# A helical minibinder against a bacterial DNA-binding protein

The surface covered by the binder was a largely helical face of a bacterial DNA-binding protein, where aliphatic and aromatic side chains lay alongside several glutamates and a lysine. All structures and effects on binding described here were computed, and none was tested by experiment.

Target sequence: MKNIHTNFMAEYILKLTGEYASANRIHDVLNLSLSFTYTLVNNNKVRNRVKNGRTEYNMEDFLRSLELSYNNKPISNPLTKEDFEINNFHNWEARNDIEKYLEKLLLDELGQFTCIKDLVEMFKVSKTIWYEALEEGKIMYFTISSRKIIVTRSLLPFLREALSERY

Starting binder, 78 residues: MTREERLEIFREVARRLEAAEAPFKRALRELRAARSAVPPGSPKSRALKAAIDDVSLRRGVFRYLAKKIRRYLEENER

Folding the sequences together gives this model.
């Protein structure tokens, strides 16, 4: 019954995975374990098809079955895609060649989505500081069954402020 | 884009990331000093801690990325 096309994060994920995706693709893109991915698609009776001998799952069904929550408002329903884009998405776009390289480096190192553990290990910044950044809405994340999944591209604004300005 | 042009972009990015270290260190010193001068637990103390944590986070990311780029450059320069 939920219209996932008004949910920014659902649309963002759908663009990354396409209409149908294998469990391996879902696991890889969303930074979920493969076993948990199978649990989610099976328990929620997600439509599937077989293509080239591989089972692919309907991503609209998958995303509709999830209880996605977002970081920029406490527990309230997420903003519309248009409202979110006006307020946040502009800041994630690379604005020049330097930022495009930094975006590529972040995505190569962390994937499209990451987790607090990876951020702590990679950048040597304490878990408490990362949780504060999530709580304050400085970094975008969403939640699947209490797992906080960090949108890697949302790190780009931190880099921009120190790189672009004093020129 | 040629290989040399790409390497020059990498050098410029590394230079900018590295150049931020001194200003980050100065900001942390000033923020910590300001925080020590206000009552613990006060609204101002909490605001200063948030600023300290924000600078600390940016500094950590910059240091890692600069090291990563410098390692790449060392492996790809003659």
């Amino acid at each position: 019954m939920k219209n996932i096309h008004t949910n920014f994060m659902a649309e963002y994920i759908l663009k990354l995975t396409g209409e149908y995706a294998s469990a391996n693709r879902i696991h890889d893109v969303l930074n979920l374990s493969l076993s948990f991915t199978y649990t989610l698609v099976n328990n929620n009776k997600v439509r599937n098809r077989v293509k080239n001998g591989r089972t692919e799952y309907n991503m609209e069904d998958f995303l509709r079955s999830l209880e996605l929550s977002y970081n920029n408002k406490p527990i309230s329903n997420p903003l519309t895609k248009e409202d979110f884009e006006i307020n946040n998405f502009h800041n994630w776009e690379a604005r020049n060649d330097i930022e495009k390289y930094l975006e590529k480096l972040l995505l190569d190192e962390l994937g499209q989505f990451t987790c607090i553990k990876d951020l702590v290990e990679m950048f040597k910044v304490s878990k408490t500081i990362w949780y504060e950044a999530l709580e304050e809405g400085k970094i975008m994340y969403f939640t699947i069954s209490s797992r906080k999944i960090i949108v890697t591209r949302s790190l780009l604004p931190f880099l921009r402020e120190a790189l672009s300005e004093r020129y | 884009m040629t290989r040399e042009e790409r390497l020059e972009i990498f050098r410029e990015v590394a230079r900018r990331l590295e150049a931020a270290e001194a200003p980050f260190k100065r900001a942390l010193r000033e923020l910590r000093a300001a925080r020590s001068a206000v009552p613990p637990g006060s609204p101002k103390s909490r605001a200063l801690k948030a600023a300290i944590d924000d600078v600390s986070l940016r500094r950590g990311v910059f240091r890692y990325l600069a090291k990563k780029i410098r390692r790449y450059l060392e492996e790809n320069e003659r």

The binder's first helix lay against target I98, Y101 and L163. Its second ran from target E132 and K138, past W130, F158 and F123, to L105 and E109. Each candidate was made from the current lead, initially this starting design, and compared with it.

## F24E and L57W

Together, F24E and L57W were predicted to make binding far worse. Binder F24, in the first helix, had no consistent target partner, whereas L57, in the second, nestled against target V125, I129 and W130. The candidate could not be placed reliably. Tryptophan may have been too bulky, although losing F24 could also have disturbed the binder's fold.

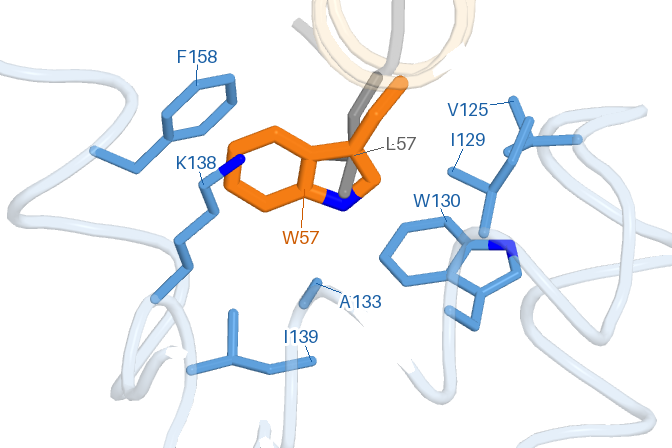
Binder L57W near target V125, I129, W130 and F158, with the old side chain gray, the new one orange and target residues blue. Dashes in these pictures mark polar contacts in a single prediction; the text counts only contacts that most of the models share.

## L57V and K68Y

In silico, L57V with K68Y lowered affinity sharply, leaving no dependable model of the complex. Valine shortened the side chain facing target I129 and W130. Farther along the second helix, tyrosine removed the charge that binder K68 had paired with target E109. Either loss could have mattered.

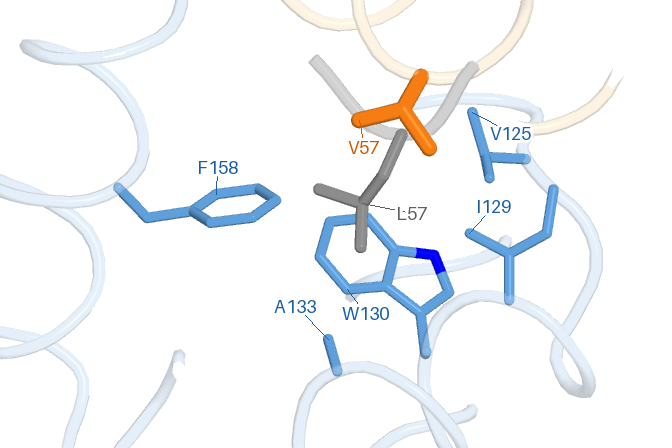
Binder L57V beside target V125, I129 and W130.

## F62D, Y64Q and L65Q

With F62D, Y64Q and L65Q, engagement of the target was expected to be severely impaired. These second-helix positions had covered target A162, M122, F123, L102 and L159, and binder Y64 had hydrogen-bonded to target E109. No convincing arrangement remained, plausibly because polar groups are costly to bury against nonpolar surface.

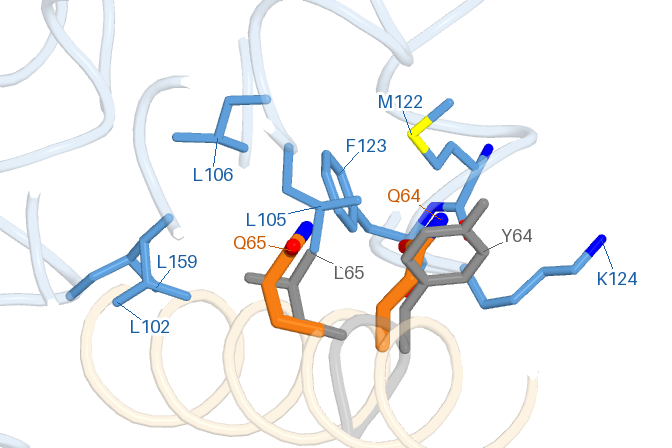
Binder L65Q and Y64Q, overlaid on the earlier complex, near target L102, M122, F123 and L159.

## L57Y

By prediction, L57Y alone left the binder holding the target far less tightly. Its position on the target became uncertain. This single mutation suggested that the patch formed by target V125, I129 and W130 suited a compact leucine better than a long, hydroxyl-bearing aromatic side chain.

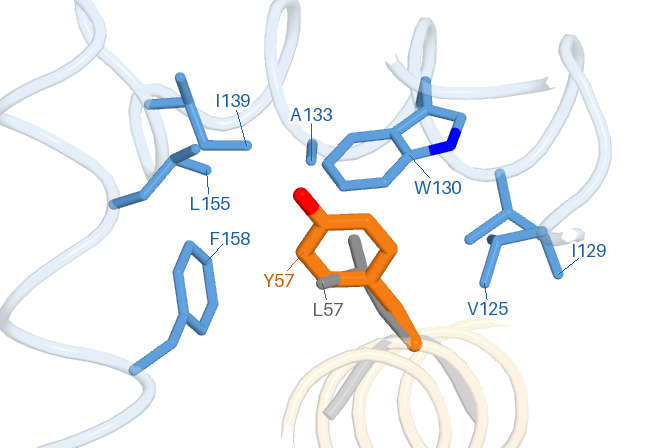
Binder L57Y, overlaid on the earlier complex, among target V125, I129, W130 and F158.

## K49E and V61A

The forecast for K49E with V61A was much poorer binding, and no trustworthy complex emerged. Both mutations lay in the second helix. The first reversed a charge that had paired with target E132, while the second trimmed a side chain resting on target F123 and L159. Repulsion and an unfilled space were both plausible causes.

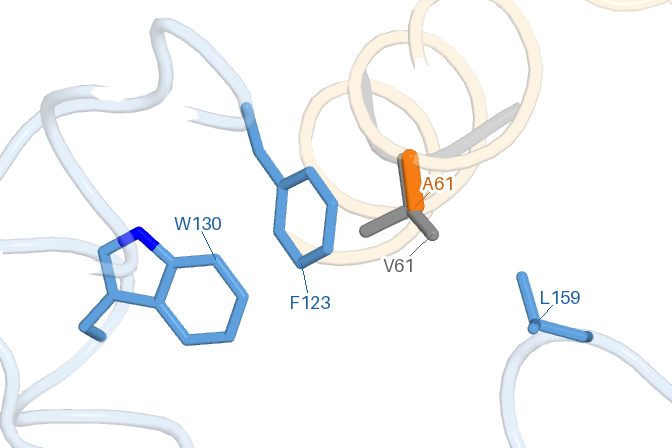
Binder V61A facing target F123, W130 and L159.

## R16Y and G60W

Modelled affinity fell with R16Y and G60W. In the first helix, binder position 16 exchanged target Y167 for I98 and L163. In the second, tryptophan leaned on target V125, which glycine had only grazed. Other nonpolar contacts appeared, but the salt bridge from binder K49 to target E132 disappeared. The added contacts apparently did not repay that loss or the cost of accommodating larger rings.

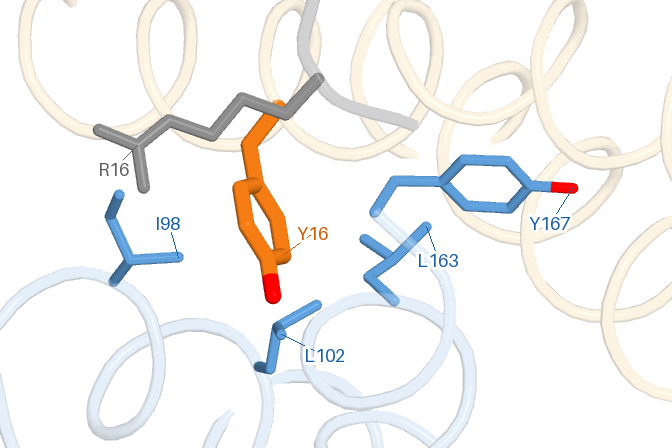
Binder R16Y near target I98, L163 and Y167.

## D54Y, S56V and V61Y

When the second helix took on D54Y, S56V and V61Y, predicted engagement was greatly impaired. Binder D54 had formed a salt bridge with target K138, S56 had brushed V125 and I129, and V61 had fitted against F123 and L159. Without a reliable new structure, lost charge pairing and crowding remained conjectures. The starting design was still the current lead.

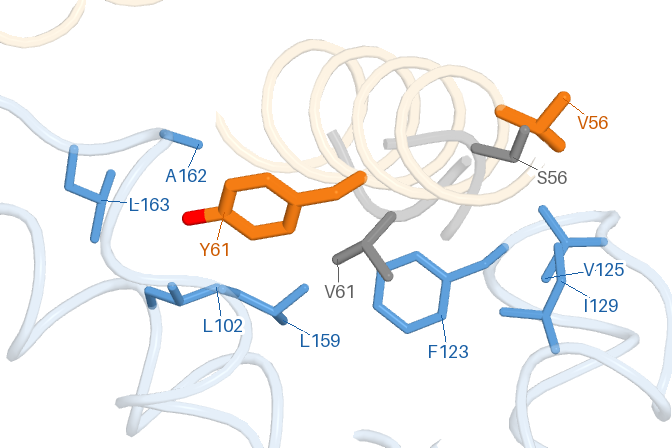
Binder V61Y and S56V with target F123, V125, I129 and L159.

## Y64M

Y64M probably tightened binding, according to the model. Methionine gave up the hydrogen bond to target E109, kept contact with M122 and F123, and reached K124. Elsewhere, binder R6 and I9 met target Y101 and binder F62 met F158, while binder L57 left V125. A flexible side chain may have let the helices settle more favorably. This candidate became the current lead.

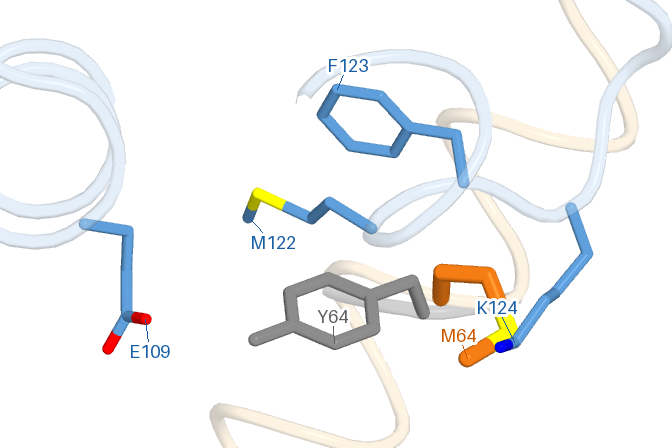
Binder Y64M beside target E109, M122, F123 and K124.

## F62I, L65M and K68Y

F62I, L65M and K68Y were computed to make binding worse. Binder position 62 lost its hold on target F158, L159 and A162, and position 65 moved from L105, L106, F123 and L159 to L102 and L163. Binder Y68 gained a backbone hydrogen bond with target Y101 but could not form the salt bridge to E109. The new interactions seemed an inadequate exchange.

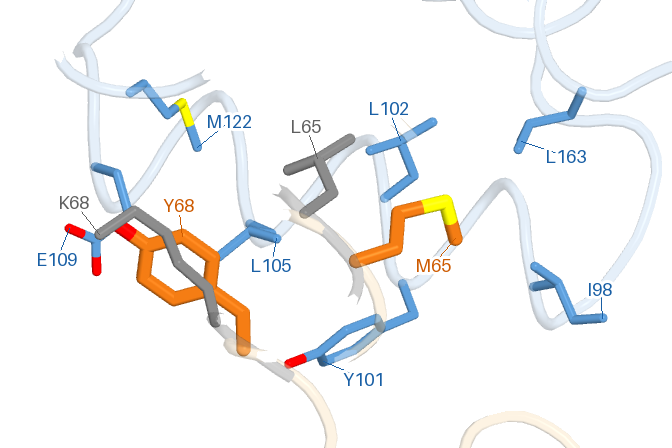
Binder L65M and K68Y near target Y101, L102, L105, E109 and L163.

## F62Y

In silico, F62Y left affinity about the same. The ring still touched target L159 and A162, losing F158 but adding a hydrogen bond to the A162 backbone. Gain and loss may have balanced, and the current lead kept phenylalanine.

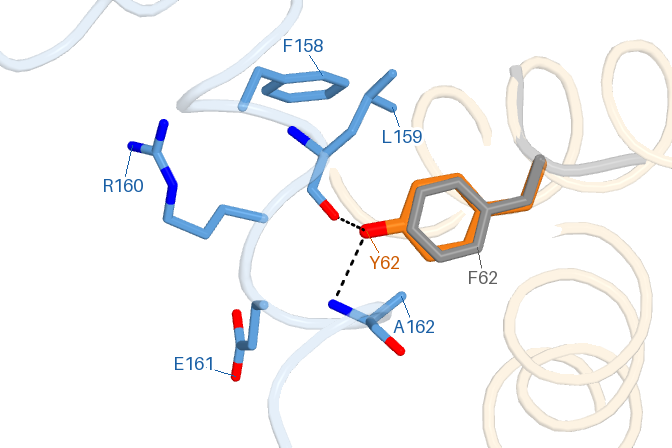
Binder F62Y beside target F158, L159 and A162.

## L57K and R58W

With L57K and R58W, engagement was expected to suffer badly, and the binder found no well-defined placement. Lysine brought a charge to the position facing target I129, W130 and F158. Next to it, tryptophan replaced an arginine that had lain against target F158 and paired with E161. Both were plausible chemical mismatches.

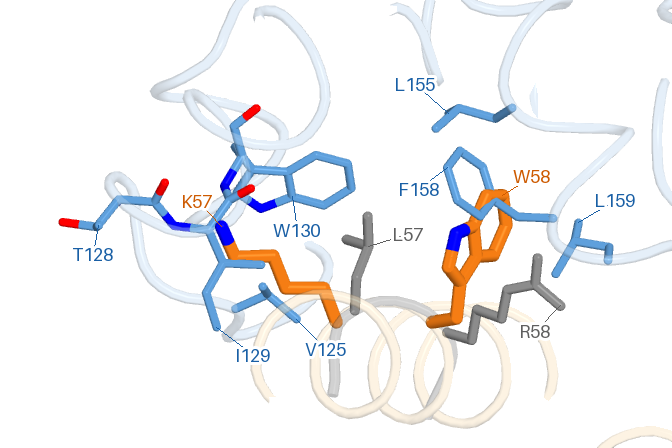
Binder L57K and R58W, overlaid on the earlier complex, near target I129, W130 and F158.

## R58Y

On its own, R58Y left predicted binding far looser, with the geometry of the complex unresolved. Arginine had offered both a hydrocarbon stem to target F158 and a positive tip to E161. An uncharged ring apparently could not replace that combination.

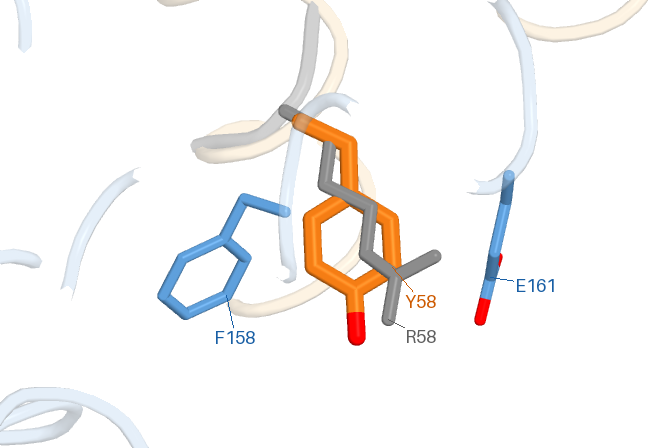
Binder R58Y, overlaid on the earlier complex, with target F158 and E161.

## E12I, F62I and L65Y

The prediction for E12I, F62I and L65Y was far worse binding. Binder position 12, in the first helix, had no stable partner before or after, and I62 only skimmed target L163. The binder shifted, with Y65 lying against target I98, Y101, L102 and L163 and hydrogen-bonding to the I98 backbone. Binder R6 and I9 lost target Y101. Tyrosine perhaps could not fit where leucine had sat.

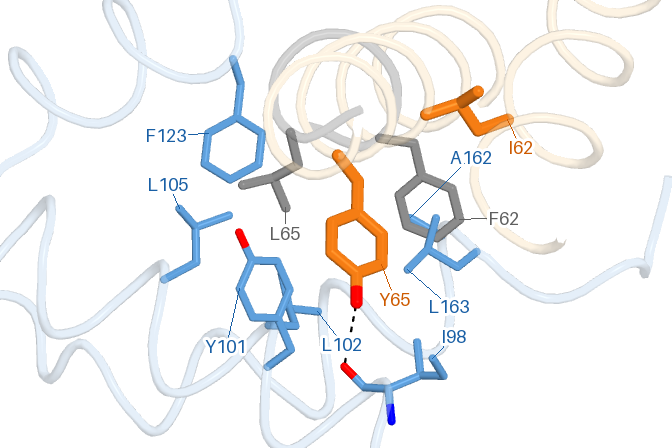
Binder L65Y and F62I among target I98, Y101, L102 and L163.

## A50R and D53N

Computed affinity rose with the second-helix mutations A50R and D53N. Binder R50 formed a salt bridge with target E136, which alanine had scarcely reached. Binder N53 kept contact with target I129 and replaced a like-charge encounter with E132 by a hydrogen bond. Better complementarity to these glutamates seemed to outweigh losing the links from binder K49 to E132 and from binder F62 to F158. Both mutations entered the current lead.

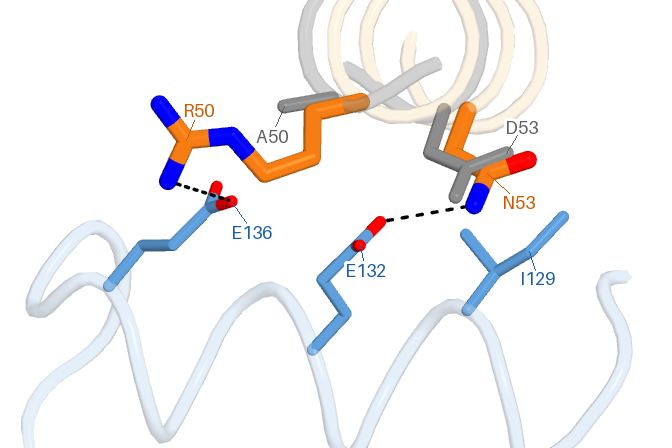
Binder D53N and A50R facing target I129, E132 and E136.

## K68R

When the binder took on K68R, predicted engagement was essentially preserved. Arginine reproduced lysine's salt bridge to target E109 and its contact with M122, suggesting that either long, positive side chain served. The current lead retained lysine.

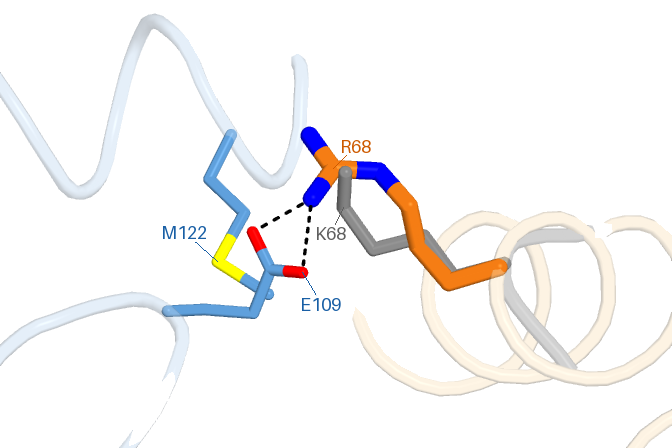
Binder K68R beside target E109 and M122.

## R16Q and D54L

R16Q with D54L probably loosened binding, as modelled. Binder R16 had rested on target L163, whereas glutamine made only glancing contact with I98 and R166. Binder L54 touched target A133 and K138 but forfeited aspartate's salt bridge to K138. The two effects could not be separated, and neither mutation was kept.

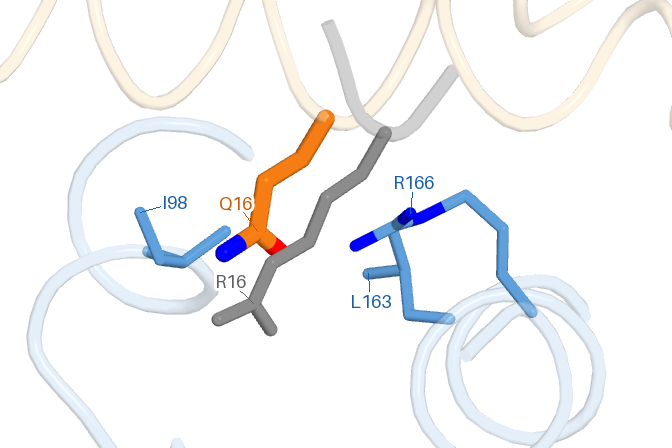
Binder R16Q near target I98, L163 and R166.

## V13A, V61L and M64Y

V13A, V61L and M64Y were predicted to make binding better. Binder L61 kept target F123 and L159 while exchanging W130 for F158, and the restored Y64 regained its hydrogen bond to E109. In the first helix, A13 largely withdrew from target I98 and L102, while binder I9 reached D97 and binder R16 reached I98.

Because methionine had earlier been favored over tyrosine, the preference at position 64 may have depended on its neighbors, or the other mutations may have offset a cost. All three were carried forward.

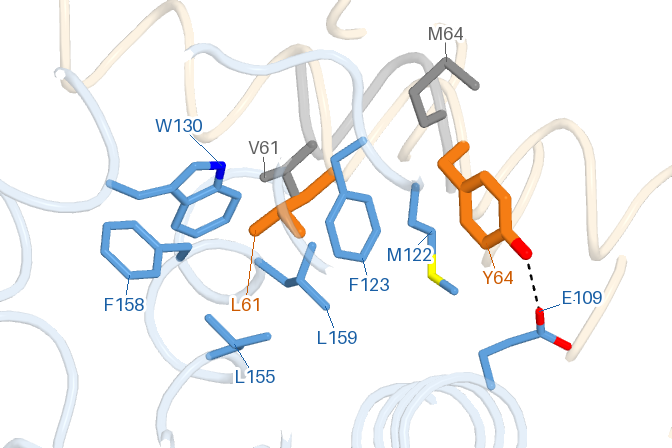
Binder V61L and M64Y with target E109, M122, F123, F158 and L159.

## The final design

This last candidate was the best overall, with a confidently modelled interface and far better predicted binding than the start. Its net mutations were V13A, A50R, D53N and V61L.

Final binder: MTREERLEIFREAARRLEAAEAPFKRALRELRAARSAVPPGSPKSRALKRAINDVSLRRGLFRYLAKKIRRYLEENER

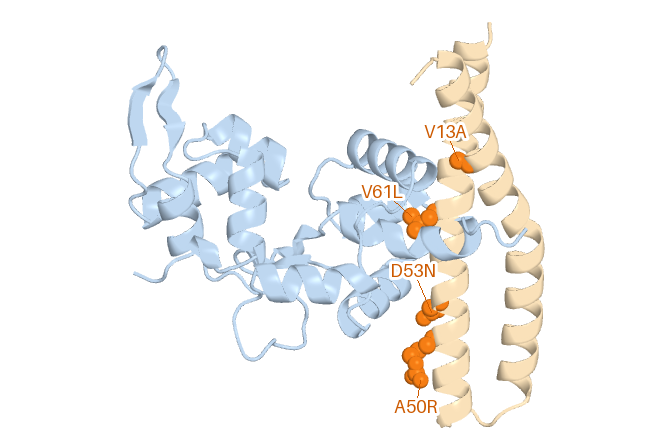
The whole final complex, with the target pale blue, the binder pale orange and side chains that differ from the start as orange spheres.

## What the target asked of a binder

The predictions favored a nonpolar stripe along the binder's second helix. Leucines at 57, 61 and 65 covered the target from I129 and W130, through F123, F158 and L159, to L105 and L106. Phenylalanine or tyrosine served at binder position 62, and tyrosine or methionine at 64 covered target M122 and F123. From the first helix, binder R6, I9, F10 and R16 added support around target I98, Y101 and L163.

Around that stripe, the favored designs matched the target's charges. Binder R50 and a neutral N53 faced target E136 and E132, binder D54 paired with K138, and lysine or arginine at 68 paired with E109. Arginine was also preferred at binder position 58, where it hydrogen-bonded to the target F158 backbone, although neither it nor R50 retained a salt bridge in the final model.

The clearest things to avoid were tyrosines at binder positions 57 and 58, each strongly disfavored alone. Combined mutations argued more tentatively against other replacements of L57 or L65, alanine or tyrosine at 61, isoleucine or aspartate at 62, and removal of the charges at 16, 54 and 68.